The binder covered a largely helical surface of FAD:protein FMN transferase from Gammaproteobacteria, where a cluster of aromatic and aliphatic side chains lay beside a short loop and a more polar edge.

Target sequence: MSYWSNNGTDTGKVKQQIDAEFARIDKLMSIYRDDSVISQFNQQQINTYQTVGSELVRLIEQSRLISHASQGCYDLTVKPLFDLWGFKANQFNQPSAEQIHTVLLSTCMRHLGTTAPDKAAKAVTNLTVDVSSIAQGYTVERLSVILQNNGIQHFMAEIGGELLTQGHKRICHLSA

Starting minibinder, 72 residues: GLEIELERSDGRLRARVRDPDGNVFVASAPANGNEISAMYLLQKLLQQMARHEIDPEDIAEVPRRVREFFRR

Modelled complex:
């Protein structure tokens, strides 16, 4: 992340706000920690609406629009399917037809319900919602708000290939 | 509309999509002859496109083009 500020900007305070926002979003949306809201939702029983917060509901609904427009090719629930083939481990596996069938029974966003403003439910036990794909861009948007609130008008922010510019200068990267 | 470029090279299926505003989205997946690789490519490509105001009809064109290319 890069930005330009005048001499009056407290860059230490900006960094603290950014770090806090990263931690907040991670606690809400990371499937890689057991205590996140999304991970607790993924462990919950079916057919009960749970409070997940309005940010998650909004992002899920945004994803439904893209899923619908792409005829299901974009889907928040397909991570177990890709894990079955080993895409994440850089290893290709050829799963059995039975393994594929079993995983497909618990995929598809049709099994994921939302009720405004802040509740979600799942209709199958093993449905796994992974919002990582949309959380990266959302985080960039949140960081831009923090920078603007601190009077920073010229900045660049990128996470996972998502790029946001403000001002007349094009932007490059956030370091992880 | 979108400018969509698809390529097979080095055992991978590669995609580059440019929208009318000049944004470029890139993704790749193993070209292993299995449709799941095309779905993986589309997932990674569409996640980038999801943050932009792209016409739903243009979004729908991307899966069609990738699946046609993958089947060849």
């Amino acid at each position: 992340m890069s930005y330009w500020s005048n001499n009056g900007t407290d860059t230490g305070k900006v960094k603290q706000q950014i770090d806090a926002e990263f931690a907040r979003i991670d606690k809400l949306m990371s499937i890689y920690r057991d205590d996140s809201v999304i991970s607790q939702f993924n462990q919950q029983q079916i057919n009960t609406y749970q409070t997940v917060g309005s940010e998650l509901v909004r992002l899920i609904e945004q994803s439904r629009l893209i899923s619908h427009a792409s005829q299901g090719c974009y889907d928040l629930t397909v991570k177990p399917l890709f894990d079955l083939w080993g895409f994440k481990a850089n290893q290709f596996n050829q799963p059995s037809a039975e393994q594929i069938h079993t995983v497909l029974l618990s995929t598809c966003m049709r099994h994921l319900g939302t009720t405004a403003p802040d509740k979600a439910a799942k209709a199958v036990t093993n449905l796994t919602v992974d919002v990582s794909s949309i959380a990266q861009g959302y985080t960039v948007e949140r960081l831009s708000v923090i920078l603007q609130n601190n009077g920073i008008q010229h900045f660049m922010a990128e996470i996972g290939g998502e790029l946001l510019t403000q001002g007349h200068k094009r932007i490059c990267h956030l370091s992880a | 509309g979108l400018e969509i470029e698809l390529e097979r090279s080095d055992g991978r299926l590669r995609a580059r999509v440019r929208d009318p505003d000049g944004n470029v989205f890139v993704a790749s997946a193993p070209a292993n002859g299995n449709e799941i690789s095309a779905m993986y490519l589309l997932q990674k490509l569409l996640q980038q496109m999801a943050r932009h105001e792209i016409d739903p009809e243009d979004i729908a064109e991307v899966p069609r083009r990738v699946r046609e290319f993958f089947r060849r």

All structures and binding outcomes described here were computed predictions, and none was measured in an experiment.

The binder's first helix supplied most of the starting interface. Its I36, M39 and Y40 lay against the cluster formed by target V78, L81, F82, W85 and F87, while its L42, Q43, L46 and Q47 ran along the target loop holding C73, Y74 and D75. From the second helix, binder I59 and P63 rested near target S70. Each round made one mutation in the best design so far, called the reference.

Round 1 made G33N in a binder loop, where the glycine had no lasting contact with the target. The variant ranked about level with the reference and was set aside. The asparagine reached target F92, but a small polar amide probably gained little from lying against an aromatic ring.

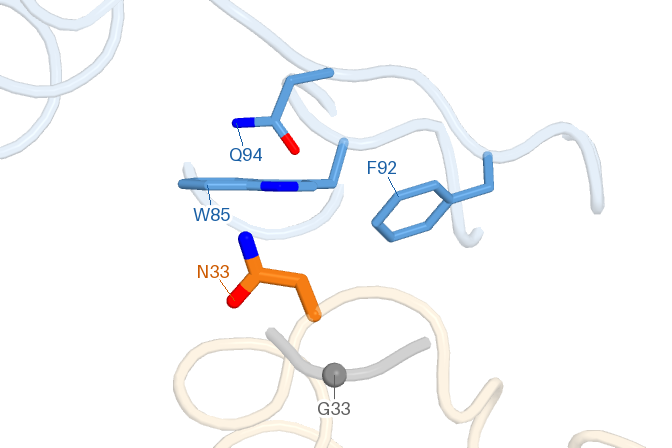
G33N beside target W85, F92 and Q94, with the old side chain in gray, the new one in orange and target residues in blue. Each close-up shows one of several predicted models, with close polar atoms joined by dashes; the text follows the consensus of the predictions, so the two can differ.

Round 2 introduced L46K in the binder's first helix, where the leucine rested against target S70, C73 and Y74. This variant was a far poorer predicted binder, and the leucine stayed. No reliable placement on the target emerged, so the lysine's contacts could not be read. A likely cause was the cost of drawing a charged group out of water into a site that had held a hydrocarbon.

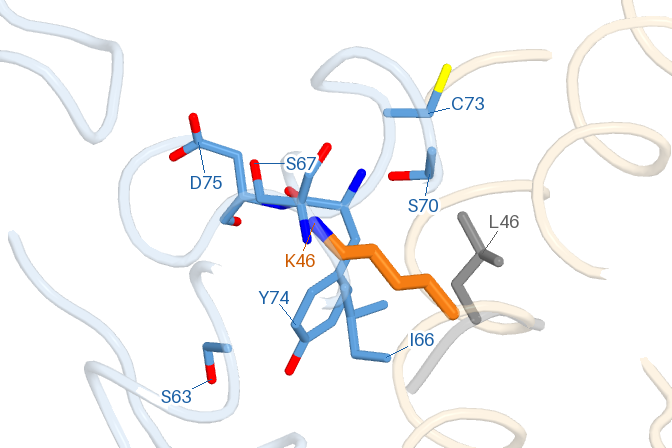
L46K, with the variant overlaid on the earlier design's pose, near target I66, S70, C73 and Y74.

In round 3, M39W replaced a first-helix methionine that touched target V78, L81 and F82. The modelled interface improved, and the variant became the reference. The tryptophan kept those partners, lay against target C73 and hydrogen-bonded to its backbone. It also met Q166, G167, I171 and C172 in the target's C-terminal stretch, with main-chain hydrogen bonds to Q166 and G167. As the binder shifted, its I59 gained target I66 and its I36 lost target L81. The indole probably filled the hydrophobic site more fully while offering an NH donor that methionine lacks.

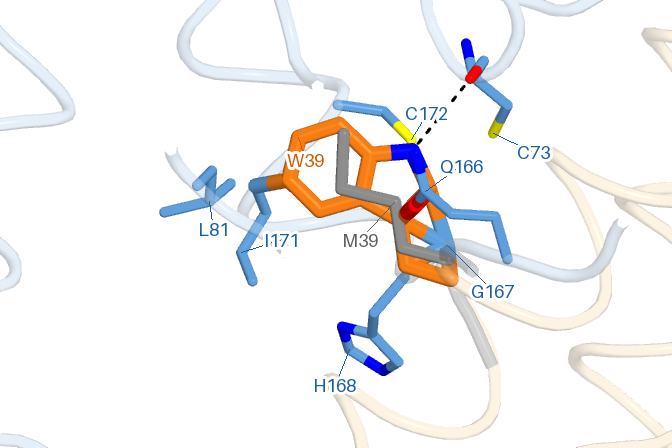
M39W among target C73, L81, Q166, G167, I171 and C172.

Round 4 tested D10G, at a binder loop aspartate away from the interface. The variant scored about the same as the W39 reference and was not kept. The glycine made no contact either, although the pose moved so that binder I36 regained target L81 and binder I59 left target I66. The acidic side chain apparently mattered little.

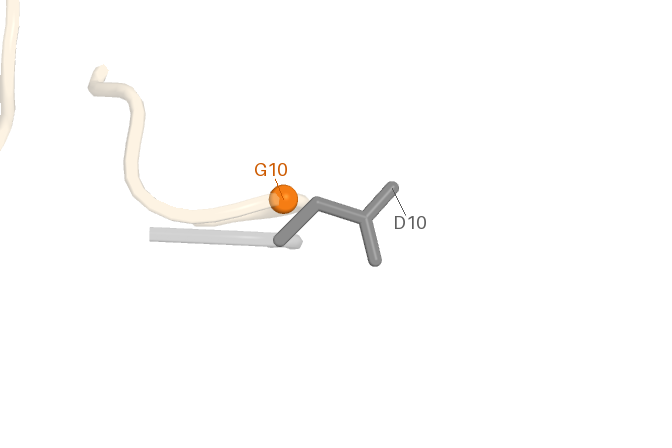
D10G in a binder loop, with no target residue near enough to be drawn.

Round 5 placed S28N in the binder's third strand, where the serine did not consistently touch the target. Predicted binding was essentially unchanged, and the reference stood. The asparagine found no partner, and the return of binder I36 to target L81 brought no evident benefit.

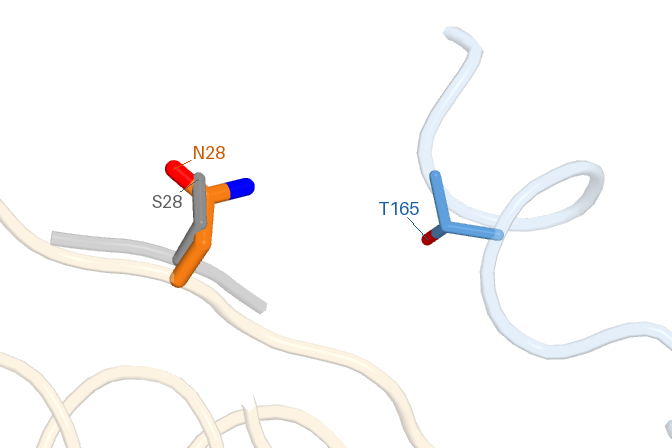
S28N near target T165.

Round 6 made Q48Y, at a first-helix glutamine lying against target L163. The variant ranked far lower and was dropped. The binder moved, and the tyrosine only grazed target G167, H168 and I171. A large, rigid ring may have been unable to settle where the flexible glutamine had fitted.

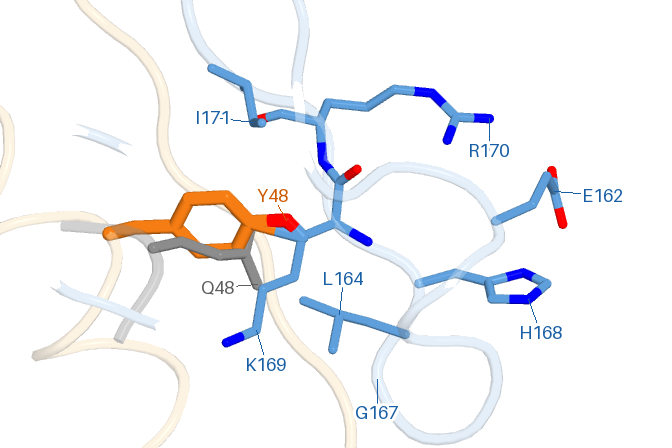
Q48Y with target E162, L164, G167, H168 and I171.

In round 7, S37G removed a first-helix serine that only brushed target F87 and F92. The variant scored on a par with the reference, which was retained. The glycine still skimmed target F87. The serine had probably contributed little, and glycine's usual cost to a helix did not show in the outcome.

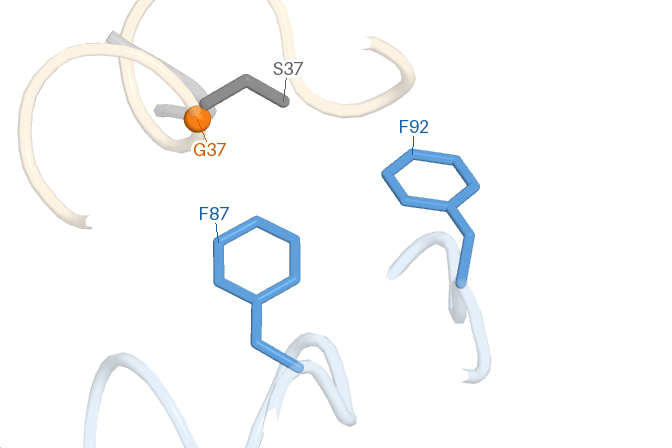
S37G beside target F87 and F92.

Round 8 tested K44N. This first-helix lysine lay along target L163, L164 and T165, hydrogen-bonding to the backbone of L163 and pairing its own main chain with those of L164 and T165. The ranking hardly moved, and the mutation was not carried forward. The asparagine held no stable contact, and in the shifted pose binder I36 gained target L81 while binder I59 lost target I66. The contacts did not explain why losing those hydrogen bonds cost so little.

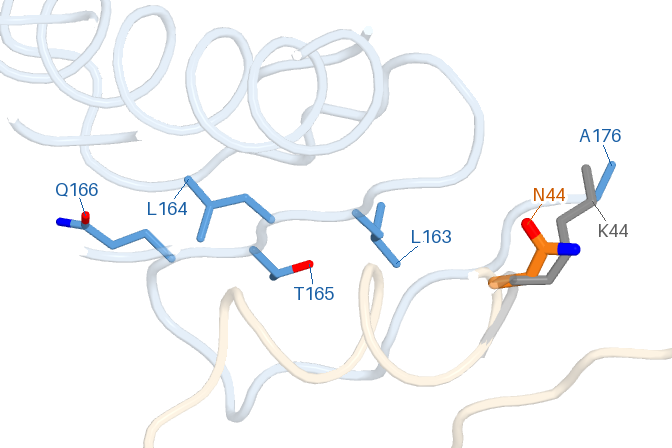
K44N alongside target L163, L164, T165 and Q166.

Round 9 made L45N at the next binder position, where the leucine shared a main-chain hydrogen bond with target L164. The variant was predicted to bind far worse and was discarded. The asparagine did not engage the target, and binder I59 lost target I66 as the pose changed. Since either residue can form a main-chain bond, the cause may have lain within the binder: asparagine supports a helix and a hydrophobic core less well than leucine does.

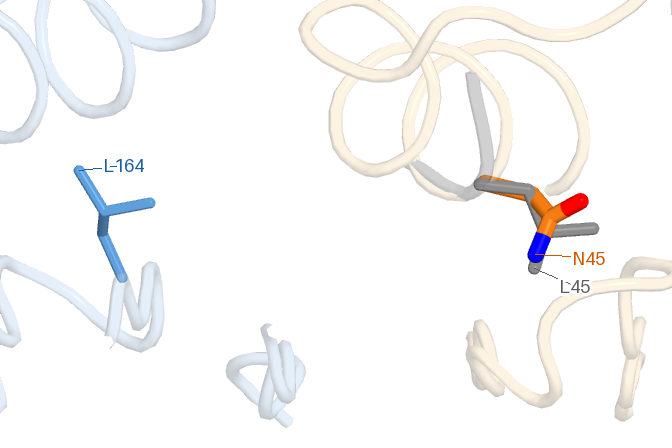
L45N next to target L164.

Round 10 introduced P56A in the binder's second helix, where the proline made only glancing contact with target A69. The variant ranked about equal, leaving the reference in place. The alanine touched that residue just as lightly, and a shift brought binder I36 back to target L81. This peripheral position seemed to accept either side chain.

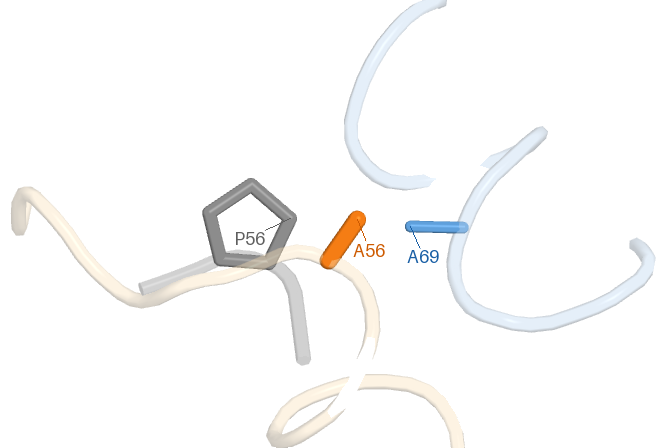
P56A next to target A69.

In round 11, Q47L replaced a first-helix glutamine that sat against target Y74, S133 and L164. The modelled interface deteriorated sharply, and the reference was unchanged. The leucine kept target Y74 and S133 but not L164, and the binder shifted, its I36 regaining target L81. Leucine's branched end may have fitted this spot less easily than the slimmer, more flexible glutamine.

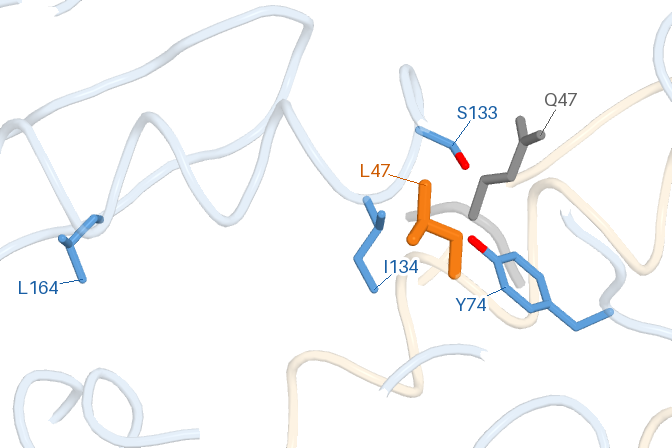
Q47L among target Y74, S133, I134 and L164.

Round 12 tested L41S, at a first-helix leucine that leaned on target T165 and hydrogen-bonded to it through the binder's main chain. The variant scored far below the reference and was not kept. The serine had no persistent contact, and the altered pose separated binder I59 from target I66. As at binder position 45, a polar replacement probably removed nonpolar packing and may have loosened the helix.

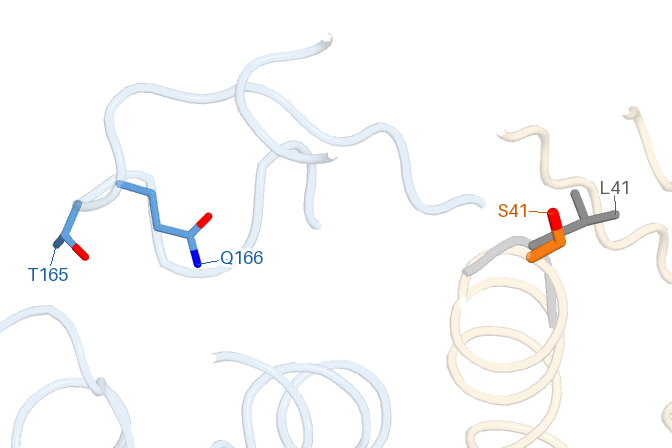
L41S beside target T165 and Q166.

Round 13 made L42W. In the reference, this first-helix leucine touched target Q166 and G167 and shared a main-chain hydrogen bond with Q166. The variant was a much poorer predicted binder, so the leucine remained. The tryptophan instead met target C73 and bonded to its backbone, while binder P63 lost target S70 and binder I36 gained target L81. The added bulk probably pushed the binder out of position, perhaps by crowding its own W39 at the same target loop.

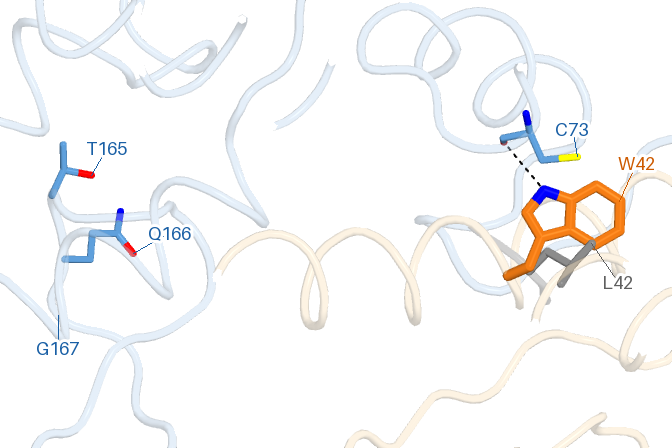
L42W with target C73, T165, Q166 and G167.

Round 14 introduced W39V, at the binder tryptophan that spanned target C73, V78, L81, F82 and the C-terminal stretch. The variant ranked far lower, and the tryptophan was retained. The valine reached only target F82, although binder I36 recovered target L81 in the shifted pose. Taken together, valine, methionine and tryptophan suggested that this site rewarded reach and nonpolar area, possibly helped by the indole's hydrogen bond.

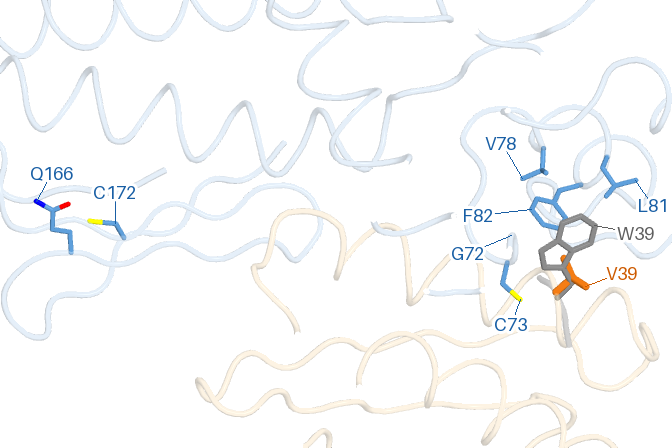
W39V among target C73, V78, L81, F82 and Q166.

In round 15, S28R revisited the binder's third-strand serine, which had no regular target partner. The variant was predicted to bind about as well as the reference and was set aside. Even the long arginine made no lasting contact, though the pose moved and binder I36 again met target L81. With serine, asparagine and arginine faring alike, the position appeared to lie outside the working interface.

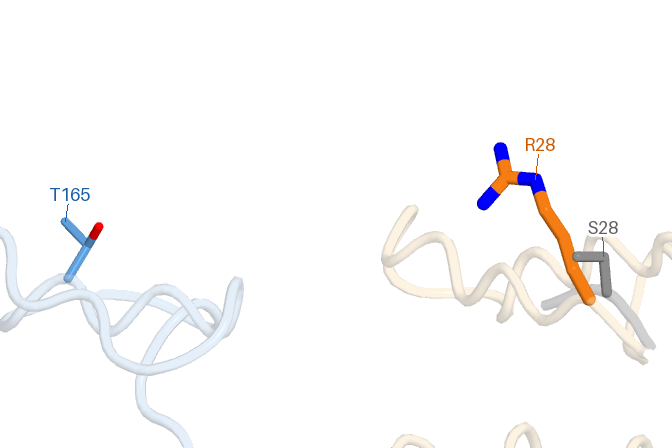
S28R near target T165.

Round 16 tested Q47A, at the binder glutamine resting on target Y74, S133 and L164. The variant scored above the reference and replaced it, carrying W39 along. The alanine still touched target Y74 and S133. In the adjusted pose, binder Q43 gained a hydrogen bond to the backbone of target C73 and binder Q48 met target E162, while binder P63 lost target S70. Because leucine had fared so poorly here, nonpolar character alone could not account for the gain. More likely, a small side chain let the helix settle against the target loop.

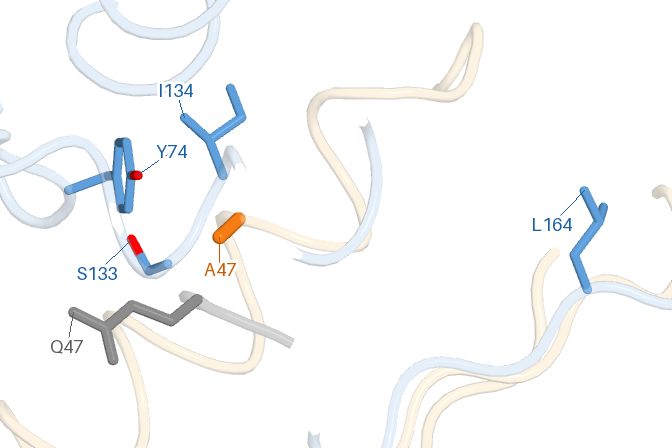
Q47A among target Y74, S133, I134 and L164.

Round 17 made N32I in a binder loop, where the asparagine touched target F92. The variant was a better predicted binder and became the reference. The isoleucine kept target F92 and added W85 and F87, and binder P30 now reached target F92 as well. A branched hydrocarbon probably suited these aromatic rings better than an amide, which must give up water to be buried.

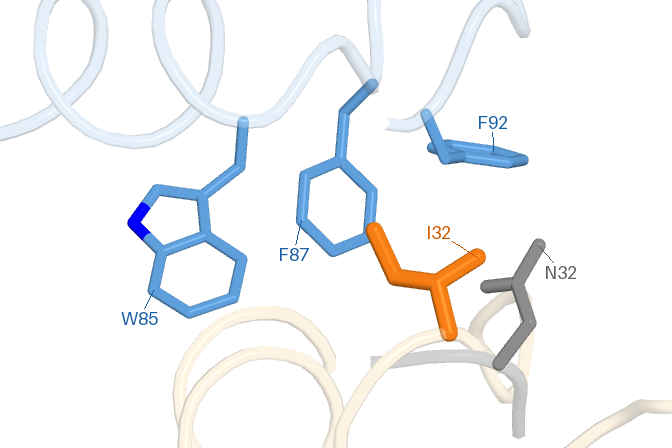
N32I against target W85, F87 and F92.

The best design overall combined N32I, M39W and Q47A. It ranked far higher than the starting design, and its interface was predicted with confidence.

Final sequence: GLEIELERSDGRLRARVRDPDGNVFVASAPAIGNEISAWYLLQKLLAQMARHEIDPEDIAEVPRRVREFFRR

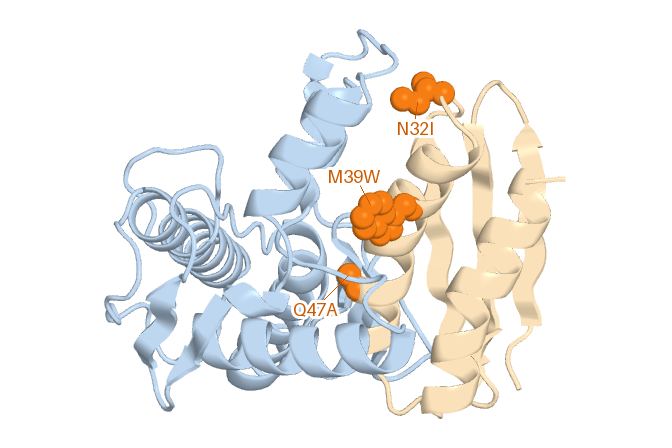
The whole final complex, with the target in pale blue, the binder in pale orange and the side chains that differ from the start as orange spheres.

The predictions favored a binder that covered the target's aromatic cluster with hydrophobic side chains. Binder P30, I32, I36 and Y40 together lay over target L81, F82, W85, F87 and F92. Binder position 39 did best with tryptophan, which joined packing against target V78, L81 and F82 to a hydrogen bond with the backbone of target C73.

Along the target's C73 to D75 loop, the favored arrangement had leucines at binder positions 42 and 46, a small alanine at 47, and a glutamine at 43 bonding to the target backbone. At the polar edge, binder A50 made a main-chain hydrogen bond to target Q62 and binder R51 formed a salt bridge with target E141, while binder I59 and P63 covered the area around target S70. Binder positions 30, 36, 40, 43, 50, 51, 59 and 63 were never varied, so their roles rested on modelled contacts alone. Contacts with the target's stretch from L163 onward were absent from the final interface and seemed a less dependable guide.

The predictions disfavored lysine at binder position 46, large rings at 42 and 48, leucine at 47, a short side chain at 39, and small polar replacements for the leucines at 41 and 45. They were indifferent to the mutations tried at 10, 28, 33, 37, 44 and 56. Above all, they favored matching side-chain size to each site, with bulk over the aromatic cluster and very little against target Y74 and S133.